Client: The target is a C1q domain-containing protein from Pseudomonadota: MSSITLRNNTNSVAQYVVRKGQQIIARIPGIEPNAQMTIPTNETFEVVATAVIDGNTYTSAPQDVQGSMGFLAQVLQVPAQGTYEFDVQEVASKTPNALEFQKTCLSAVTFTITKDGKALQNVVVKDGFMVQTLDISDTFYVYAVVNGVTTAVTTFTNASAVVTAVTDTSDLESGYVTLQVN

The starting design is a 66-residue minibinder: DDLDYLADWVDFHGERLKQNADPRILRVFKFYLKEFKKNEKDATPKQKKALKKFEKFVKKLEKKVQ

Predicted structure:
């Protein structure tokens, strides 16, 4: 239901990155001058895990990401074939407002969070039994890139906020572009 | 270090894995237990306790597979 509005009130194409907590929920490659778009804040994403085991790359089937939940990458030995099976199972999250990523193998596992087939973020679990946690609380972080210049990160908690890139000649460190939140 | 997370990992996943005991995953865990024991003398008391907890879990999982 809630959506963040991204507005570009500059004379150049603006790229945006939007995080909810530590999860990247949108990467916007370009908003034209004087245009805007909306980013839903409670969408479903997918996760896919990959690992290299004994020189072979394994990739799991995608799993839906829905709120606070955990993902366990598992390695199963297949004796008749001398190979492994590799999959991801949903597990209960131990941490409220968080995604948790774990594995049962000693090999590092990369979990890739995707939306509509596009990779947004990688989470790497290197230690075999470590829990890697991404906070997904309703604190939003946004930055834009305009003419190769990256703005400061702007932080807010309003899931219906409007974030506007504006030309600001008083802010030389930001390349004359700042983000305003209403 | 893996041993620092092992006790919590068993608490979090142990019951589900025992309920769905799979000989293929048991073989992987037996290998990990062997690897962890190679450095046991250098482990802290907390890490040694965690390793014993994992060993007990693997033995219970083995009984469920059989």
């Amino acid at each position: 239901m809630s959506s963040i509005t991204l507005r570009n009130n500059t004379n150049s194409v603006a790229q945006y990155v939007v995080r909810k907590g530590q999860q990247i929920i949108a990467r916007i490659p370009g908003i034209e001058p004087n245009a805007q778009m909306t980013i839903p804040t409670n969408e479903t994403f997918e996760v896919v895990a990959t690992a290299v085991i004994d020189g072979n790359t394994y990739t799991s089937a995608p799993q839906d990401v829905q709120g606070s939940m955990g993902f366990l990458a598992q390695v199963l030995q297949v004796p008749a074939q001398g190979t492994y099976e590799f999959d991801v199972q949903e597990v209960a999250s131990k941490t409220p407002n968080a995604l948790e990523f774990q594995k049962t193998c000693l090999s590092a596992v990369t979990f890739t969070i995707t939306k509509d087939g596009k990779a947004l973020q990688n989470v790497v679990v290197k230690d075999g039994f470590m829990v890697q946690t991404l906070d997904i609380s309703d604190t939003f972080y946004v930055y834009a890139v305009v003419n190769g210049v990256t703005t400061a990160v702007t932080t807010f908690t309003n899931a219906s906020a409007v974030v506007t890139a504006v030309t600001d000649t008083s802010d030389l460190e930001s390349g004359y572009v700042t983000l305003q939140v209403n | 270090d893996d041993l620092d997370y092992l006790a919590d990992w068993v608490d979090f996943h142990g019951e589900r894995l025992k309920q769905n005991a799979d000989p293929r995953i048991l073989r992987v865990f037996k290998f990990y237990l062997k690897e962890f024991k190679k450095n046991e003398k250098d482990a802290t008391p907390k890490q040694k306790k965690a390793l014993k907890k994992f060993e007990k879990f693997v033995k219970k999982l083995e009984k469920k597979v059989q």

How does it sit?

Consultant: The prediction cannot place it on the target with confidence. All structures and binding outcomes here are computed, not measured.

Client: What about L6G+F36Y, in the binder's first and second helices?

Consultant: Neither original residue has a reliable contact. The candidate is a poorer predicted binder and also lacks a settled pose, so contacts cannot explain why.

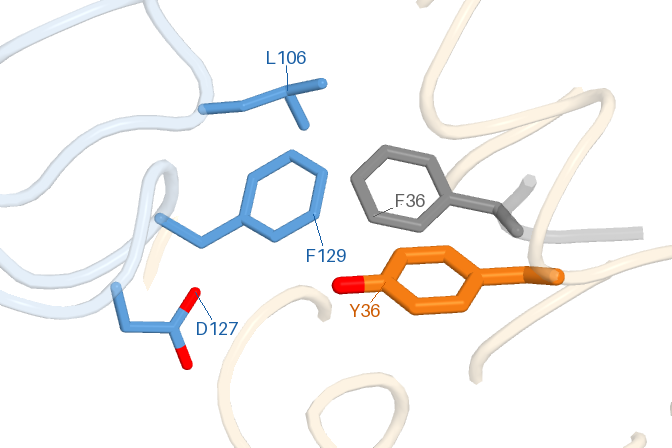
F36Y near target L106, D127 and F129, with the old side chain gray, the new one orange and target residues blue. Throughout, dashed lines are the polar contacts of just the one model drawn; the discussion ignores those that don't recur across predictions.

Client: And D22N, in the loop between those helices?

Consultant: D22 has no dependable partner yet. Removing its charge is expected to reduce affinity, and placement remains uncertain. The starting design stays the incumbent.

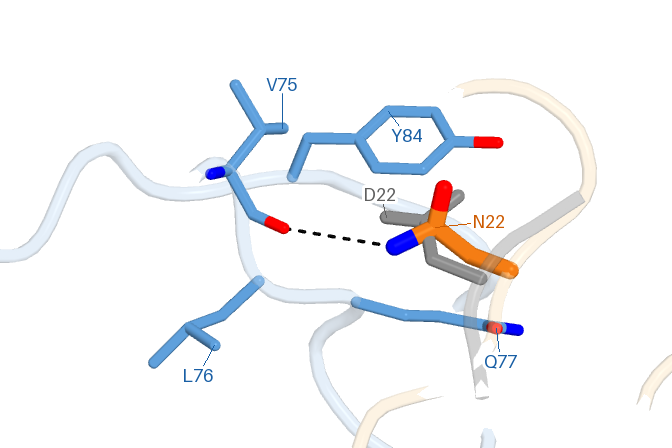
D22N near target V75, L76, Q77 and Y84, with the old binder overlaid on the new pose.

Client: What does R16Y+F31Q do?

Consultant: These residues, in helices one and two, have no established contacts. Together the mutations are expected to enhance affinity, giving a new incumbent. Y16 rests against target L72 and V91, while Q31 finds no consistent partner. An aromatic ring plausibly suits that nonpolar patch better than arginine, though neither mutation is tested alone.

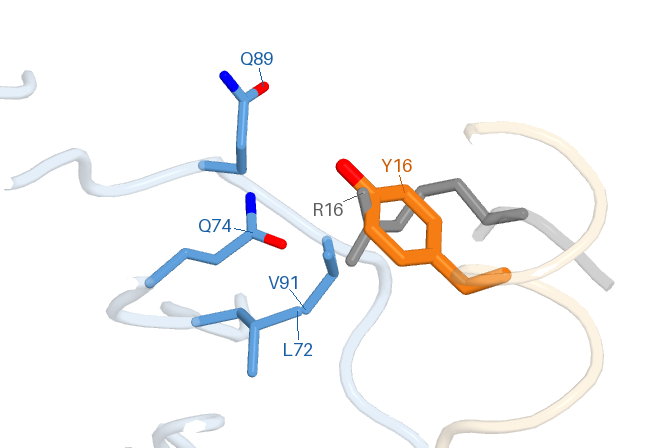
R16Y beside target L72, Q74, Q89 and V91.

Client: What about D2M, at the start of helix one?

Consultant: D2 touches target L106 and F129 and hydrogen-bonds to the G128 backbone. The candidate is a much better predicted binder and takes over. M2 lies against L106, D127 and G128, and binder W9 moves its hydrogen bond from the backbone of target K103 to that of T104. Methionine probably suits greasy L106 and avoids placing a negative charge near D127.

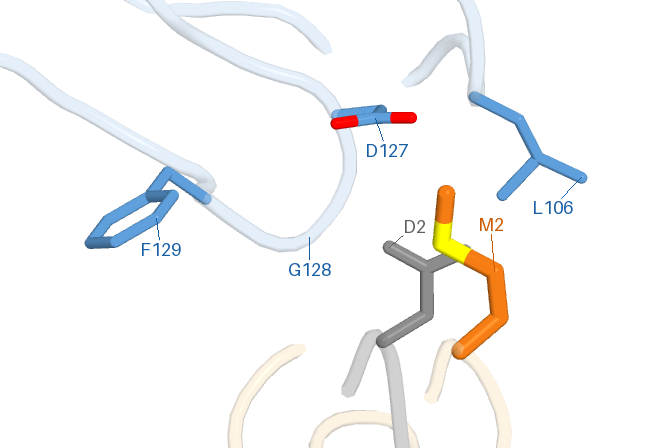
D2M with target L106, D127, G128 and F129.

Client: How does F12L+F29Y fare?

Consultant: F12 packs against target Q102, M130 and V131, and its backbone hydrogen-bonds to K94. F29, in helix two, touches T104. The pair is expected to reduce affinity sharply, and no reliable pose remains. Either the lost ring or the added hydroxyl could be responsible.

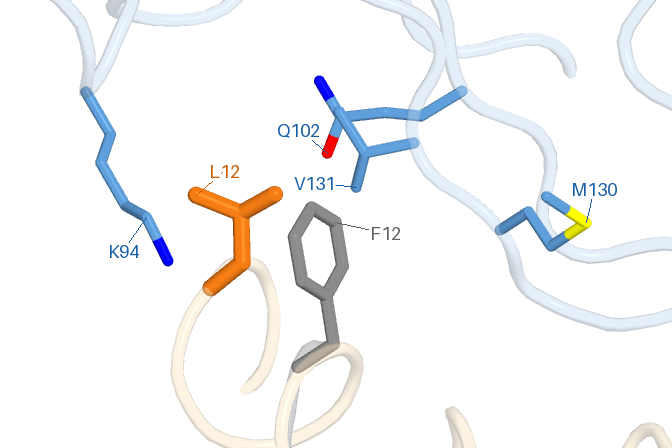
F12L among target K94, Q102, M130 and V131.

Client: And F12R alone?

Consultant: It replaces that same ring and makes a far poorer predicted binder, with no settled placement. A positive charge may sit badly near target K94 and nonpolar M130 and V131.

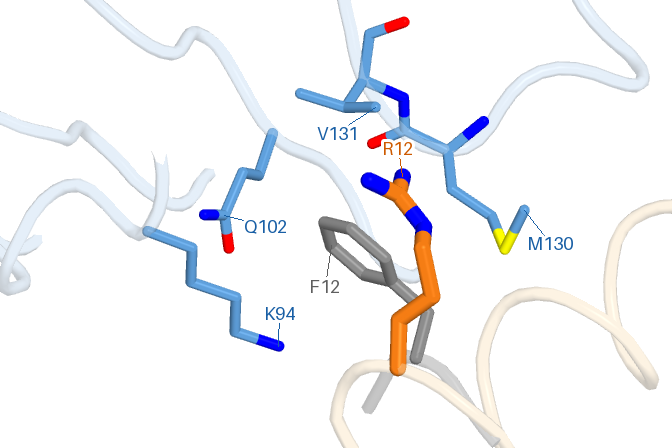
F12R overlaid on the earlier pose, near target K94, Q102, M130 and V131.

Client: What about F36R, in helix two?

Consultant: F36 leans on target L106. Predicted affinity falls steeply, and the binder no longer docks convincingly. Arginine is presumably a poor substitute for a ring against leucine.

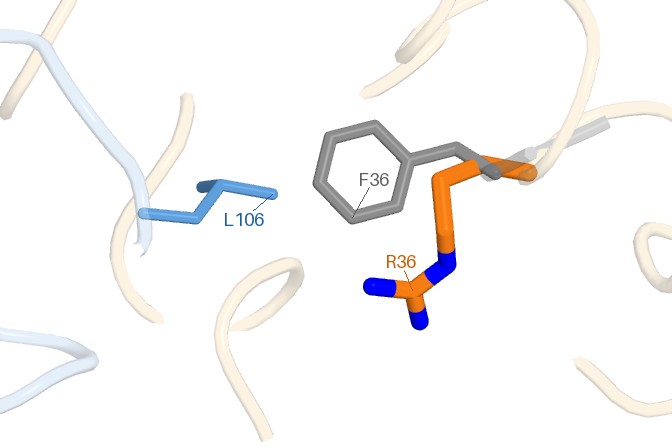
F36R overlaid on the earlier pose, beside target L106.

Client: What happens with W9F?

Consultant: W9, in helix one, packs against target T104 and M130 and hydrogen-bonds to the T104 backbone. This mutation is expected to reduce affinity greatly. F9 touches T104 and F129, but the hydrogen bond goes, as do M130's contacts with binder positions 8, 9 and 12. Tryptophan's larger ring and its NH donor probably both matter.

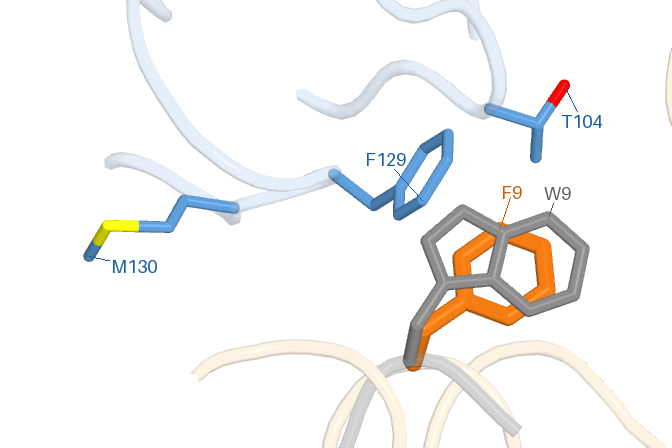
W9F with target T104, F129 and M130.

Client: And D22A+I25V?

Consultant: D22 only grazes target L76, while I25, in helix two, packs against Q74 and L76. The result is a much poorer predicted binder without a dependable pose. Shorter side chains may leave L76 uncovered, but their effects cannot be separated.

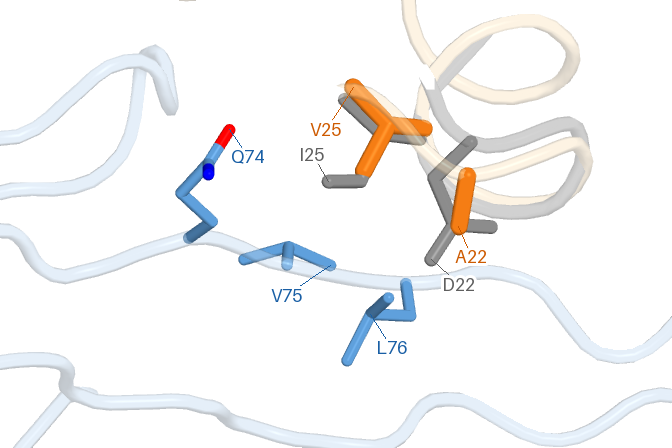
D22A+I25V overlaid on the earlier pose, near target Q74, V75 and L76.

Client: What does V28D do?

Consultant: V28, in helix two, lies along the target strand at V75, L76 and Q77. Aspartate is expected to enhance affinity, and this candidate becomes the incumbent. The pose shifts: D28 meets C105 and L106, M2 reaches M130, and W9 hydrogen-bonds to Q102 instead of T104. D28 has no evident charge partner, so the benefit may come from the repositioning.

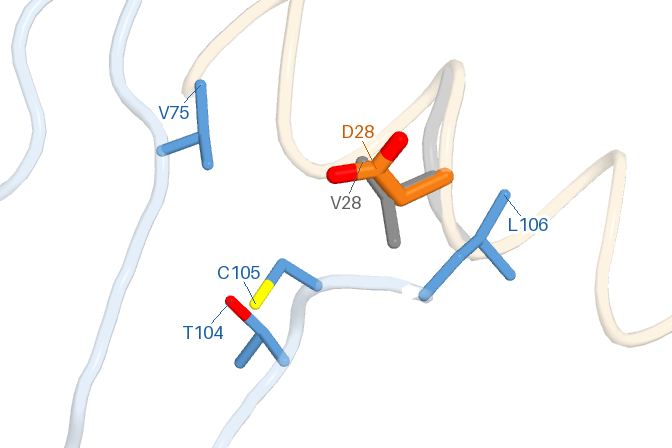
V28D near target V75, T104, C105 and L106, with the old binder overlaid on the new pose.

Client: How about Y32L, further along that helix?

Consultant: Y32 hydrogen-bonds to target K103 and the backbones of C105 and G128, and packs against C105, L106 and F129. Leucine makes a far poorer predicted binder, with uncertain docking. It offers neither a ring nor a hydroxyl, which likely explains the loss.

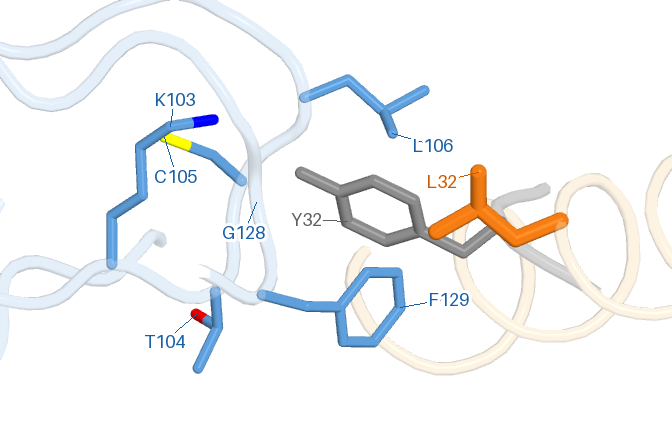
Y32L beside target K103, C105, L106, G128 and F129.

Client: And D28I?

Consultant: D28 sits against target C105 and L106. The change is expected to reduce affinity substantially. The binder shifts, putting I28 on V75, L76, Q77 and Y84, and the M2 contact with M130 and W9 bond to Q102 disappear. Like valine, isoleucine seems to favor that strand and a less favorable pose.

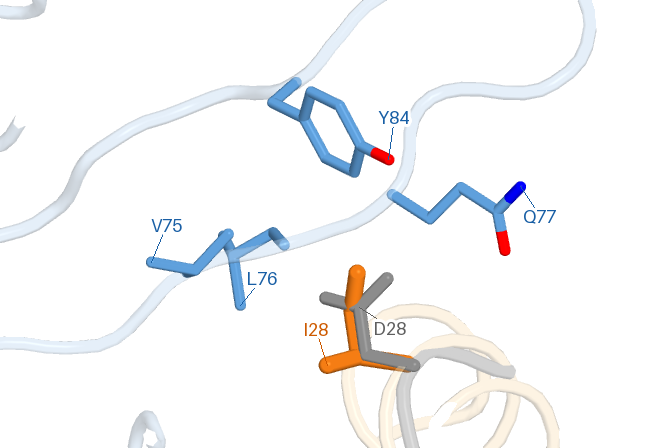
D28I near target V75, L76, Q77 and Y84, with the old binder overlaid on the new pose.

Client: What about D22H+Y32W?

Consultant: D22 now touches target L76 and hydrogen-bonds to the Q77 backbone, while Y32 holds its network around C105. Predicted affinity drops heavily, and no convincing pose emerges. Tryptophan may be unable to reproduce tyrosine's hydrogen bonds, though histidine could contribute to the loss.

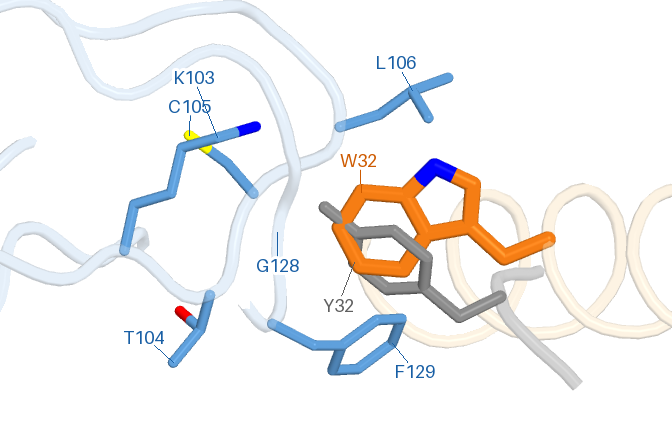
Y32W beside target K103, C105, L106, G128 and F129.

Client: How does P23S+R24F do, at the start of helix two?

Consultant: P23 touches target Q77, and R24 lies across V75, L76, Q77 and Y84. This is a poorer predicted binder. S23 hydrogen-bonds to Q77 and F24 packs against I53, V75 and Y84, but positions 24 and 25 both lose L76, and H13 loses its packing against Q102. Those losses may outweigh the gains.

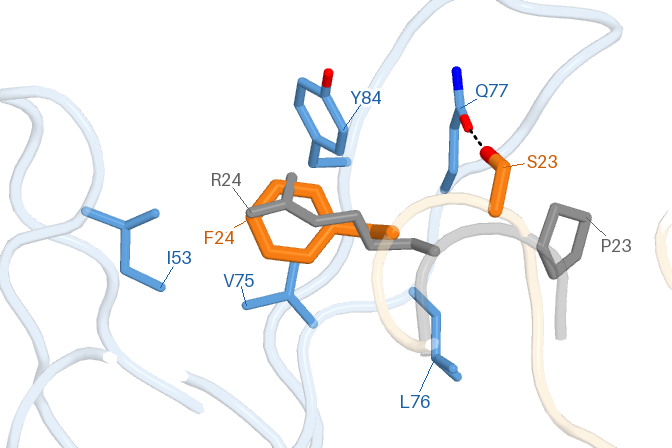
P23S+R24F with target I53, V75, L76, Q77 and Y84.

Client: And W9T+F12M?

Consultant: W9 hydrogen-bonds to target Q102 and packs against T104 and F129, while F12 now rests on A92, S93 and K94. The pair is expected to reduce affinity severely, leaving no trustworthy pose. Losing both rings probably removes too much packing, consistent with the earlier mutations at these positions.

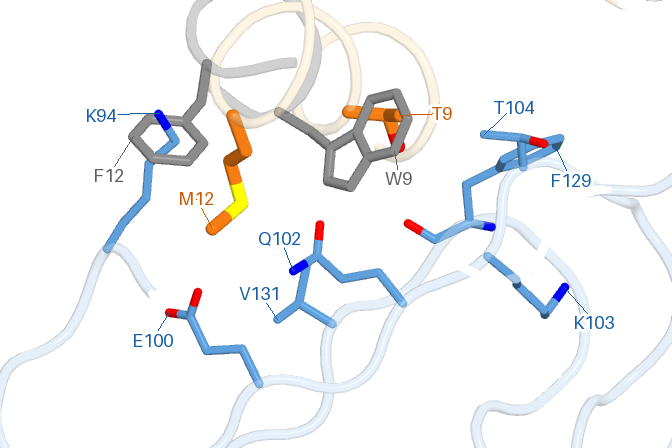
W9T+F12M near target K94, Q102, T104, F129 and V131.

Client: What about D28S?

Consultant: It replaces the aspartate touching target C105 and L106, and yields a much poorer predicted binder. The pose shifts, with S28 hydrogen-bonding to the V75 backbone, while M2 loses M130 and W9 loses its bond to Q102. Polarity alone seems insufficient: of the residues tried here, only aspartate supports the arrangement beside C105.

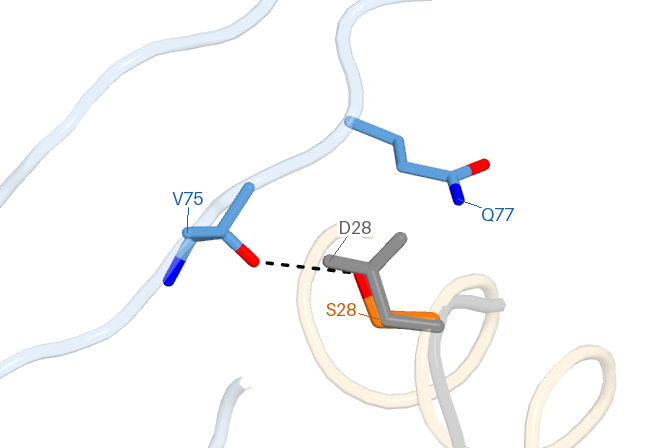
D28S near target V75 and Q77, with the old binder overlaid on the new pose.

Client: Which design is best overall?

Consultant: The incumbent carrying D2M+R16Y+V28D+F31Q, a far better predicted binder than the start, with a confidently modelled interface: DMLDYLADWVDFHGEYLKQNADPRILRDFKQYLKEFKKNEKDATPKQKKALKKFEKFVKKLEKKVQ

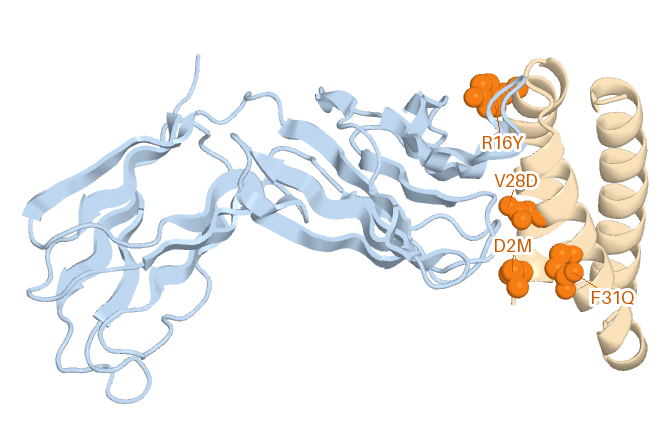
The final complex, with the target pale blue, the binder pale orange and side chains that differ from the start as orange spheres.

Client: So what does this target want from a binder?

Consultant: The predictions favor two helices covering target Q102 to L106, D127 to M130, and the strand around L76.

On helix one, they favor methionine over aspartate at position 2, and tryptophan at 9 to pack and hydrogen-bond. Phenylalanine at 12 sits against the target's A92 to K94 loop. Tyrosine at 16 covers L72, although its evidence comes paired with Q31, which now touches L106.

On helix two, they favor aspartate at 28, tyrosine at 32 for its packing and hydrogen bonds, and phenylalanine at 36, now against target F129. Binder D22 through I25 line the L76 strand and, like F29, appear best retained, though that evidence comes mostly from combined mutations.

They disfavor smaller side chains at 9, 12 and 32, arginine at 12 or 36, and valine, isoleucine or serine at 28, each of which settles against target V75 in a pose predicted to bind less well.